Student: The target is an ACT domain-containing protein from Planctomycetota.

Target sequence: MQSCPPQTARSHEEPFALQFSIFMPNRVGQFCDLLGSLNQNDIDLLGVSVVDSTDWAVLRIIGSDPGRTREVLRRGSHDFTESEVLLVELDQSETLQLACQCLLQAEINVHFAYALTIQNHNHPVIALHVDDNTLACQILTRHDFALLGQEDLADPGKDNDK

Starting binder: SELERFKKPAKELEEVAEEYAKQLEKRYGKKATVTVEYFVEVGEDGKIFLVVRITITIGDYSVSFELEVEADENVELFENN

Co-folded model of the target and the binder:
């Protein structure tokens, strides 16, 4: 019987975060208004990726409070979708290329990736959108990648134990 | 042009990030630092991307905004060293 446990992930159950993809037909004004609304609702943004085109943009955001984010978007009548993404902590030996190779060998596609900035982390954290989050988590953990979950994105001082 | 497809939205993103930084300053009661980085990335398939990354830091909080635009290999690079 093997006595060495697998490497730990930072998340307890499923190291997934909720990403919002928001359609922005008038990107400058609507973007500013949305950011203001998120700030007024005490939602910290941890990553923002802009997919731009001539006539419109898609804004991808990951924030500290997906429930409140959803309410802000609904109140503003924004056109948006939601996706669960993996958060992978990288270093010199656990690269994005290696992570993608491991997933490809398991026939899991990576649709997109972008960087996040997370407080008190000195290593890059990449959001990955993949076909099968549960299997991808198992594979990456088996290859010693550290994964983060939504609870790792919350402000520690904002924990409500009550 | 591909340069126009990058410079205009990059400038717009800088303006949005600066406005957001002011909002964060009001919320946190601290001065924010805004750092703008321009660089070129080569993708896994050999494609070239022009990138702007804008990082806002205020106290312990930090957030980055990124814009990537795929570049033709013949596009003049943005480097004046």
């Amino acid at each position: 019987m093997q006595s060495c446990p697998p490497q730990t992930a930072r998340s307890h159950e499923e190291p997934f975060a909720l990403q919002f993809s928001i359609f922005m037909p008038n990107r400058v004004g609507q973007f500013c208004d949305l950011l203001g609304s998120l700030n007024q609702n005490d939602i910290d943004l941890l990553g923002v990726s802009v997919v731009d085109s001539t006539d419109w943009a898609v804004l991808r955001i990951i924030g500290s409070d997906p429930g409140r984010t959803r309410e802000v978007l609904r109140r503003g009548s924004h056109d948006f979708t939601e996706s669960e993404v993996l958060l992978v902590e990288l270093d010199q030996s656990e690269t994005l290329q290696l992570a993608c190779q491991c997933l490809l060998q398991a026939e899991i596609n990576v649709h997109f990736a972008y960087a996040l900035t997370i407080q008190n982390h000195n290593h890059p954290v990449i959001a990955l959108h993949v076909d099968d989050n549960t299997l991808a988590c198992q594979i990456l953990t088996r290859h010693d990648f550290a994964l983060l979950g939504q609870e790792d994105l919350a402000d520690p001082g904002k924990d409500n134990d009550k | 042009s591909e340069l126009e497809r990058f410079k205009k939205p990059a400038k717009e993103l800088e303006e949005v990030a600066e406005e957001y930084a002011k909002q964060l300053e009001k919320r946190y009661g601290k001065k924010a630092t805004v750092t703008v980085e321009y660089f070129v990335e080569v993708g896994e398939d050999g494609k070239i991307f022009l990138v702007v990354r804008i990082t806002i830091t205020i106290g312990d909080y930090s957030v980055s905004f990124e814009l990537e635009v795929e570049a033709d290999e013949n596009v003049e690079l943005f480097e004046n060293n």

Tutor: Every structure and outcome here comes from a prediction, and none from a measurement.

Student: What does E66D do, in the binder's third strand?

Tutor: The starting design has no reliable docked position, so E66 has no known partners. Predicted affinity is about the same. The shorter acid leaves the placement just as uncertain, and the starting design remains the parent.

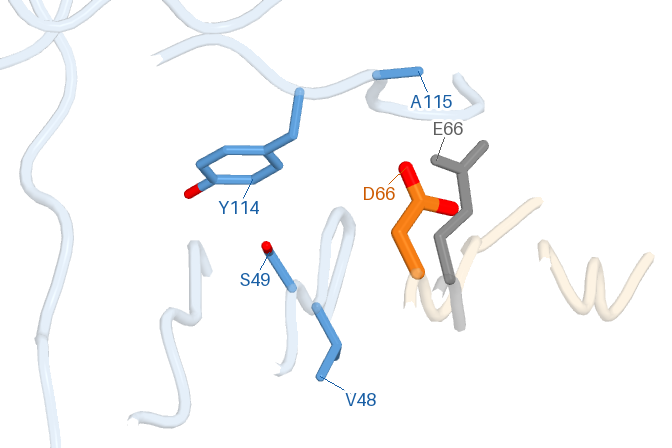
E66D near target V48, S49, Y114 and A115, with the old side chain gray, the new one orange and target residues blue. Only one of the repeated predictions is pictured each time, with dashes for its possible hydrogen bonds; the text counts only contacts that most of the models share.

Student: And P9S with L13K, in the binder's helix?

Tutor: Neither old residue has contacts we can trust. Predicted binding is weaker, so the pair is dropped. The mutant doesn't dock convincingly either, which leaves no contacts to explain the decline.

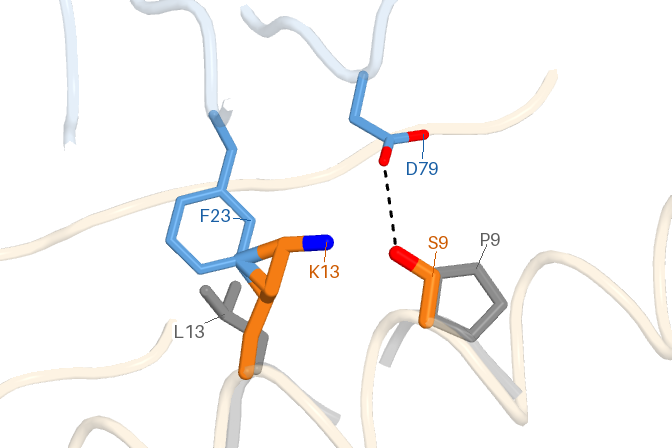
L13K and P9S with target F23 and D79, the old binder overlaid on the new pose.

Student: What about P9R alone?

Tutor: P9 still has no assignable partner. Predicted affinity increases, and this mutant becomes the parent. The binder now has a definite placement, with R9 lying against target N26 and D52, hydrogen bonding to the first and forming a salt bridge with the second. Removing proline may help the helix, but serine did that too, so arginine's reach and charge probably matter.

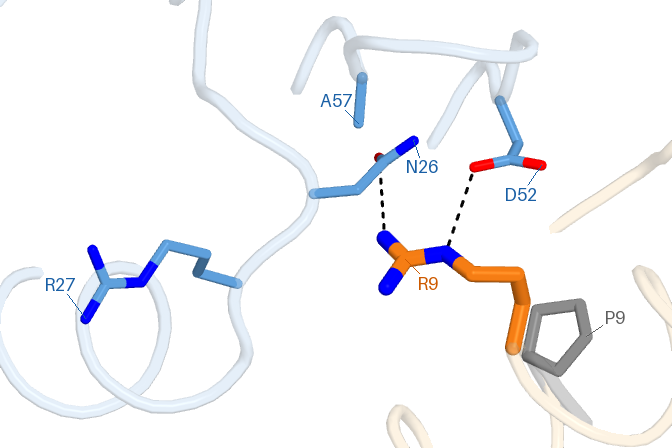
P9R with target N26, R27, D52 and A57.

Student: How about R5Q and L13I, in the same helix?

Tutor: R5 forms a salt bridge with target D52, rests on S53 and hydrogen bonds to its backbone. L13 only grazes target V50. This mutant is expected to be a weaker binder, and we keep the parent. Its docking becomes uncertain. Neutral glutamine cannot keep the salt bridge, a plausible cause, though isoleucine may also suit the helix less well.

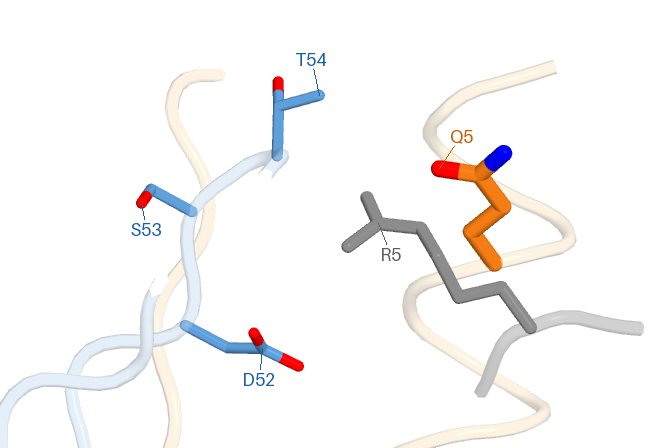
R5Q with target D52, S53 and T54.

Student: What happens with S64A and E66Y?

Tutor: Both sit in the third strand, which pairs with a target strand through backbone hydrogen bonds: S64 with V48, and E66 with V48 and V50. Predicted affinity is higher, and both replacements carry forward. Those bonds persist, while Y66 adds packing against target S49 and A115. Binder V63 gains contact with target L46, and binder L67 leaves target D52. Extra packing beside the paired strands may help, but neither replacement can claim sole credit.

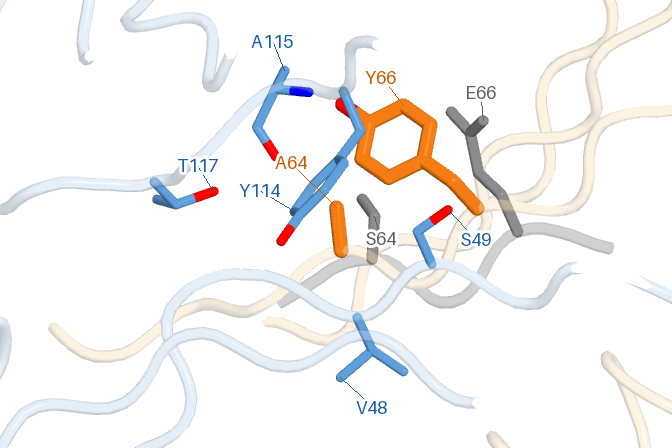
E66Y and S64A with target V48, S49, Y114, A115 and T117.

Student: And R27W with E44M?

Tutor: R27, in the helix, forms salt bridges with target D42 and D44 and hydrogen bonds to N39 and the D42 backbone, although it sits near the like-charged K158. Binder E44, in a loop, has no lasting contact. Predicted affinity is much lower, so both are discarded. No dependable placement remains. Tryptophan is bulky and uncharged, which probably suits that acidic target loop poorly.

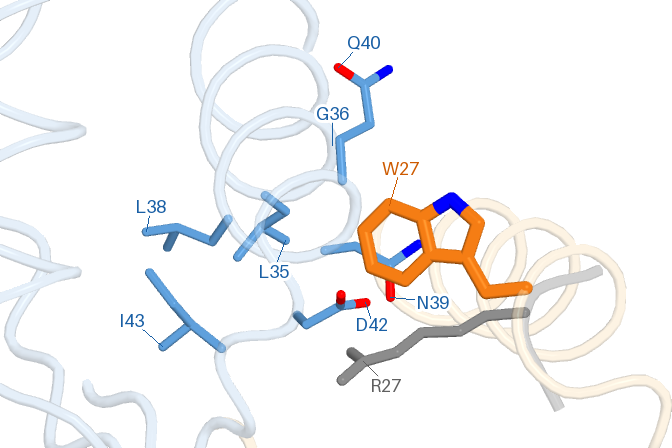
R27W with target N39, D42 and their neighbors, the mutant overlaid on the parent's pose.

Student: What do R9S and R27N give?

Tutor: R9 lies on target N26 and pairs with D52, while R27 holds target N39, D42 and D44. Predicted binding is weaker, and the parent stays. Again the docking is unresolved. Serine and asparagine can hydrogen bond, but are short and neutral, so the likely cost is losing salt bridges at both ends of the helix.

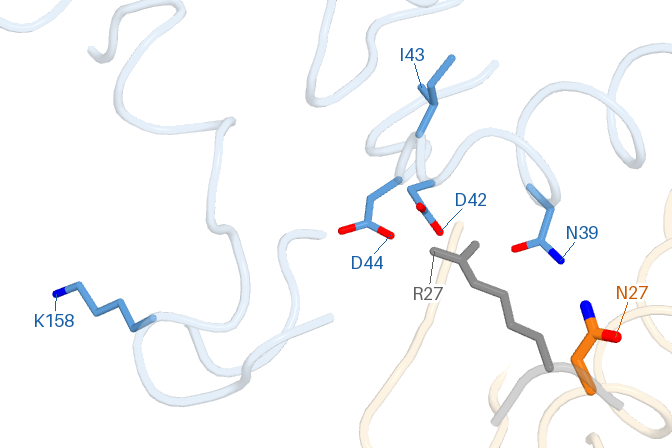
R27N with target N39, D42, I43, D44 and K158.

Student: How do D60S and V63P fare?

Tutor: D60, in a binder loop, touches target Q119, and V63, in the third strand, rests on target L45 and L46. Predicted affinity decreases sharply, so neither is kept. The mutant has no convincing position on the target. I suspect proline, which lacks a backbone NH and can distort a strand, though this pair cannot separate the two effects.

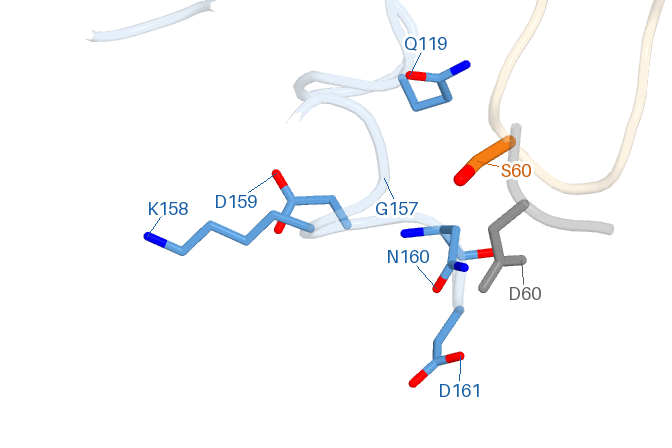
D60S with target Q119 and the stretch from G157 to D161.

Student: What about G43M, E44P and V69I together?

Tutor: G43 in the first strand, E44 in the following loop and V69 in the third strand all lack steady target contacts. The mutant is expected to be a stronger binder and takes over as parent. P44 now packs against C100 in a target helix, M43 brushes the same residue, and I69 has no regular partner. The new nonpolar patch may explain the gain, and proline could also stiffen the loop.

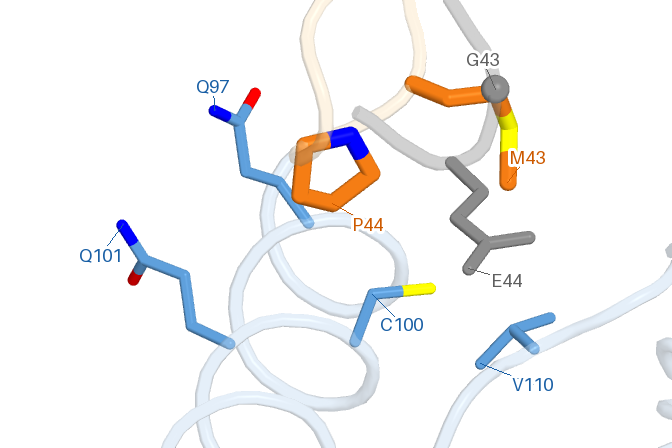
E44P and G43M with target Q97, C100, Q101 and V110, the old binder overlaid on the new pose.

Student: And R9Y with M43V?

Tutor: R9 contacts target N26 and makes its salt bridge with D52, while M43 just reaches target C100. Predicted affinity is lower, and the parent is unchanged. Y9 keeps the N26 contact but loses D52, the shorter V43 has no steady partner, and binder L13 comes off target V50. Bulk at position 9 seems a poor substitute for charge, though lost reach at 43 may contribute.

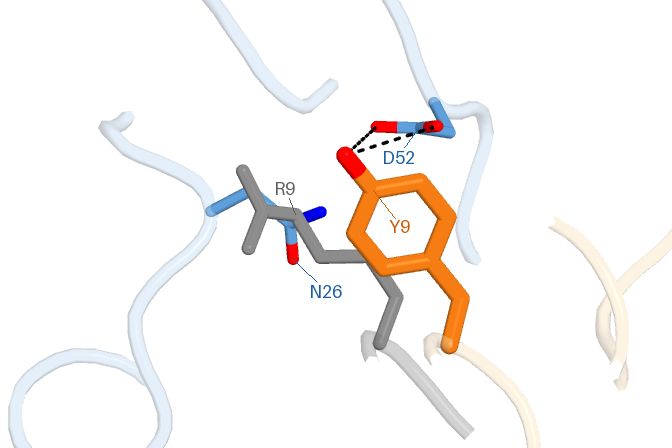
R9Y with target N26 and D52.

Student: What comes of A64I and Y66E?

Tutor: A64 contributes only a backbone bond to target V48. Y66 bonds to the backbone of target V48 and V50 and packs on A115. Predicted binding is stronger, making this the new parent. I64 adds a backbone bond to target L46 and packs against A115, L116 and T117. E66 keeps its bonds and touches target Y114 and A115, while binder L13 loses target V50. Isoleucine favors strands and covers more surface than alanine, so it probably drives the gain. Tyrosine at 66 is evidently dispensable here.

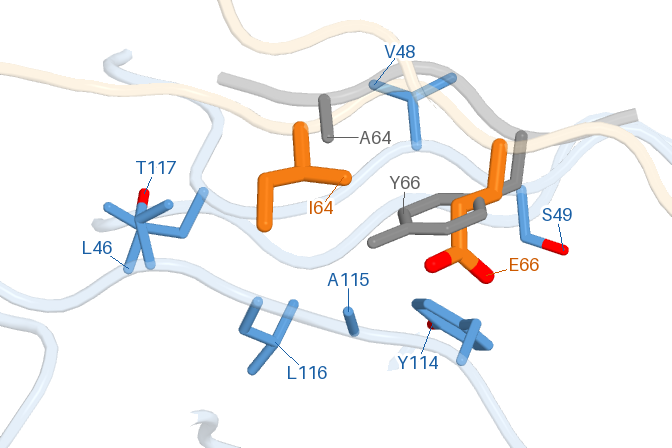
Y66E and A64I with target L46, V48, S49 and Y114 through T117.

Student: How about I64V and E68F?

Tutor: I64 has those two backbone bonds and covers target A115 through T117. E68, farther along the strand, skims target V50 and A113. Predicted affinity is far lower, so we stay with the parent. V64 retains only the V48 bond and the T117 contact. F68 bonds to the target V50 backbone and packs on Y114, which binder E66 no longer touches. The smaller valine may fill its site poorly, or the aromatic ring may shift the strand.

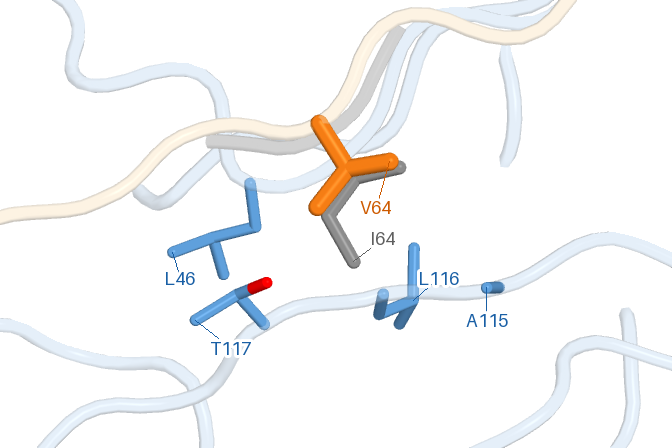
I64V with target L46, A115, L116 and T117.

Student: What do V16I and D60S do?

Tutor: V16, in the helix, sits against target V28, F31 and C32, and D60 touches target Q119. Predicted affinity increases, and the parent now takes both replacements. I16 meets the same three residues, perhaps filling that hydrophobic patch more fully. S60 adds a hydrogen bond to Q119, and binder Y61 gains contact with target G157. Either replacement could be responsible, but serine's acceptability here points to V63P as the earlier problem.

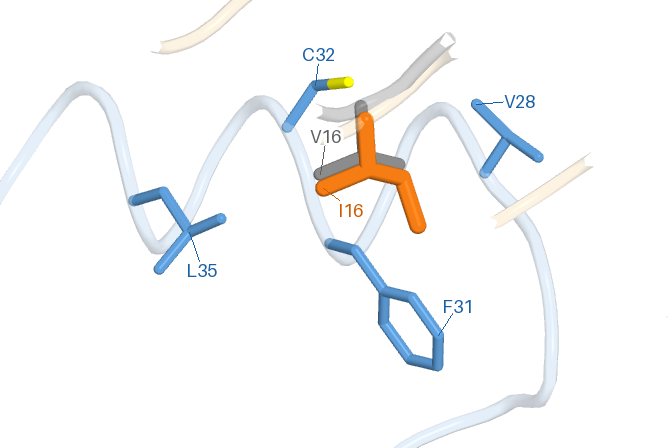
V16I with target V28, F31, C32 and L35.

Student: And Q23R, Y61F and V63A?

Tutor: Q23, in the helix, lightly touches target C32, L35, G36 and N39. Y61 packs against target D44, L45, P156 and G157 and hydrogen bonds to the L45 backbone. V63 covers target L45 and L46. This mutant is expected to be a much weaker binder and is set aside. Its placement is no longer reliable. Phenylalanine lacks tyrosine's hydroxyl, alanine offers less hydrophobic surface, and arginine might crowd the target helix. Any of these could matter.

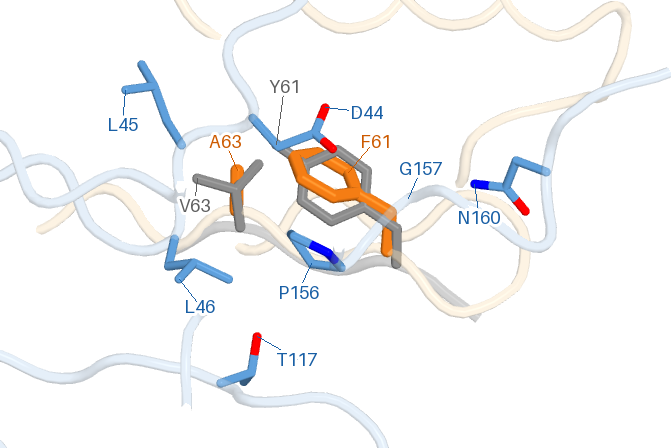
Y61F and V63A with target D44, L45, L46, P156 and G157, the mutant overlaid on the parent's pose.

Student: What about D45N, I64A and E68F?

Tutor: Binder D45, in a loop, has no steady contact. I64 pairs with target L46 and V48 and covers A115 through T117, while E68 grazes target V50 and A113. Predicted binding is much weaker, and the parent stands. N45 finds no partner, A64 keeps only the V48 bond, and F68 again meets target V50 and Y114. Binder F65 gains target F31, but binder S60 loses its Q119 bond, Y61 loses G157 and E66 loses Y114. The strand seems to sit differently.

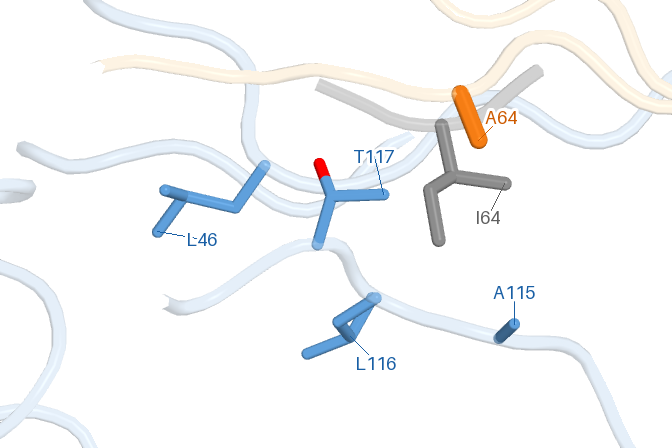
I64A with target L46, A115, L116 and T117.

Student: And I64A with E68F, leaving D45 alone?

Tutor: The same I64 and E68 contacts are at stake. Predicted affinity again decreases greatly, so D45N isn't needed for the drop, and the parent is retained. A64 holds only target V48. F68 packs on target Y114 and bonds to the V50 and D52 backbone, and binder I69 reaches D52 too. Meanwhile binder E19, M43 and P44 lose target C32, C100 and Q97, respectively. Every F68 mutant also shrinks residue 64, so the blame cannot be divided.

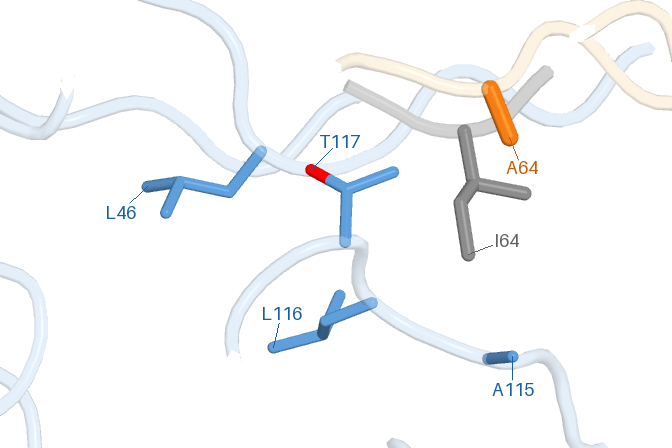
I64A beside target L46 and A115 through T117.

Student: How do Y28K and I64T turn out?

Tutor: Y28, in the helix, hydrogen bonds to target D44 and packs on G157 and N160. I64 again supplies its backbone bonds and packing. Predicted affinity is lower, and neither replacement is adopted. K28 forms a salt bridge with D44 but gives up the packing. T64 keeps both backbone bonds, touches target A115 and L116 and hydrogen bonds to T117. Binder R27 shifts toward target N39 and binder R53 reaches A115, while binder Y61 loses target P156 and S62 loses its T117 bond. The new polar contacts apparently don't repay what is lost.

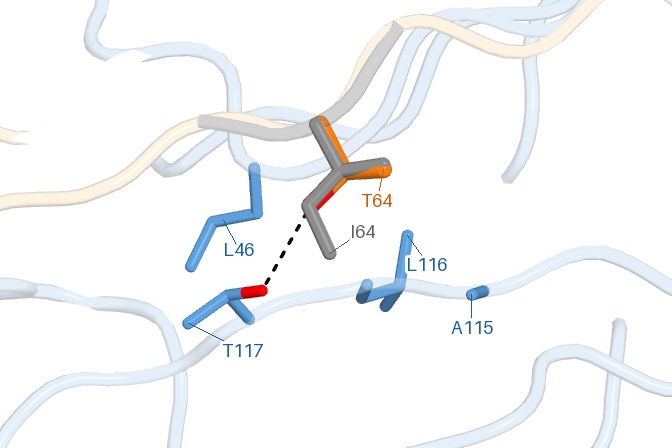
I64T with target L46, A115, L116 and T117.

Student: Which design is best overall?

Tutor: The parent carrying P9R, V16I, G43M, E44P, D60S, S64I and V69I, with position 66 back at glutamate. It docks confidently, and its predicted binding is far stronger than the starting design's.

Final binder: SELERFKKRAKELEEIAEEYAKQLEKRYGKKATVTVEYFVEVMPDGKIFLVVRITITIGSYSVIFELEIEADENVELFENN

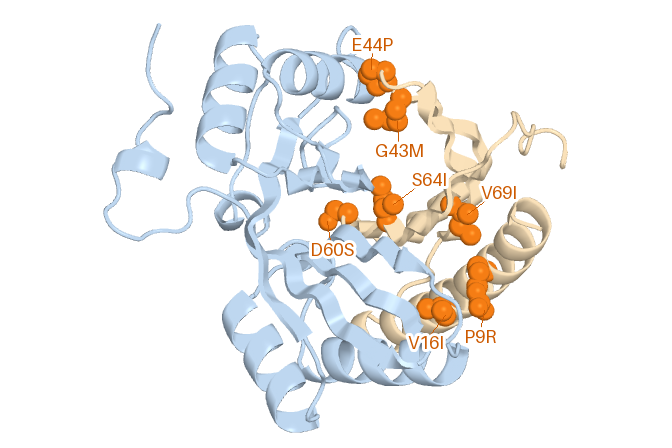
The final complex, with the target pale blue, the binder pale orange and side chains that differ from the start as orange spheres.

Student: So what does this target want from a binder?

Tutor: The predictions favor a strand whose backbone pairs with target L46, V48 and V50, through binder positions 64 and 66. Along it, they favor isoleucine at 64 against target A115 through T117, tyrosine at 61 by target L45, and hydrophobic V63, F65 and L67 over target L45, L46, L35, V48 and V50.

On the helix, they favor arginines at 5 and 9 for target D52 and at 27 for target D42 and D44, with isoleucine at 16 on target V28, F31 and C32, and tyrosine at 28 by target D44. At the edges, nonpolar M43 and P44 suit the area around target C100, and serine at 60 suits target Q119.

They argue against neutralizing those arginines, putting proline in the pairing strand, trimming positions 61 and 63, or shrinking 64 while adding phenylalanine at 68. Only P9R improves predicted affinity as a lone replacement, so the other preferences are inferred from combinations and contacts.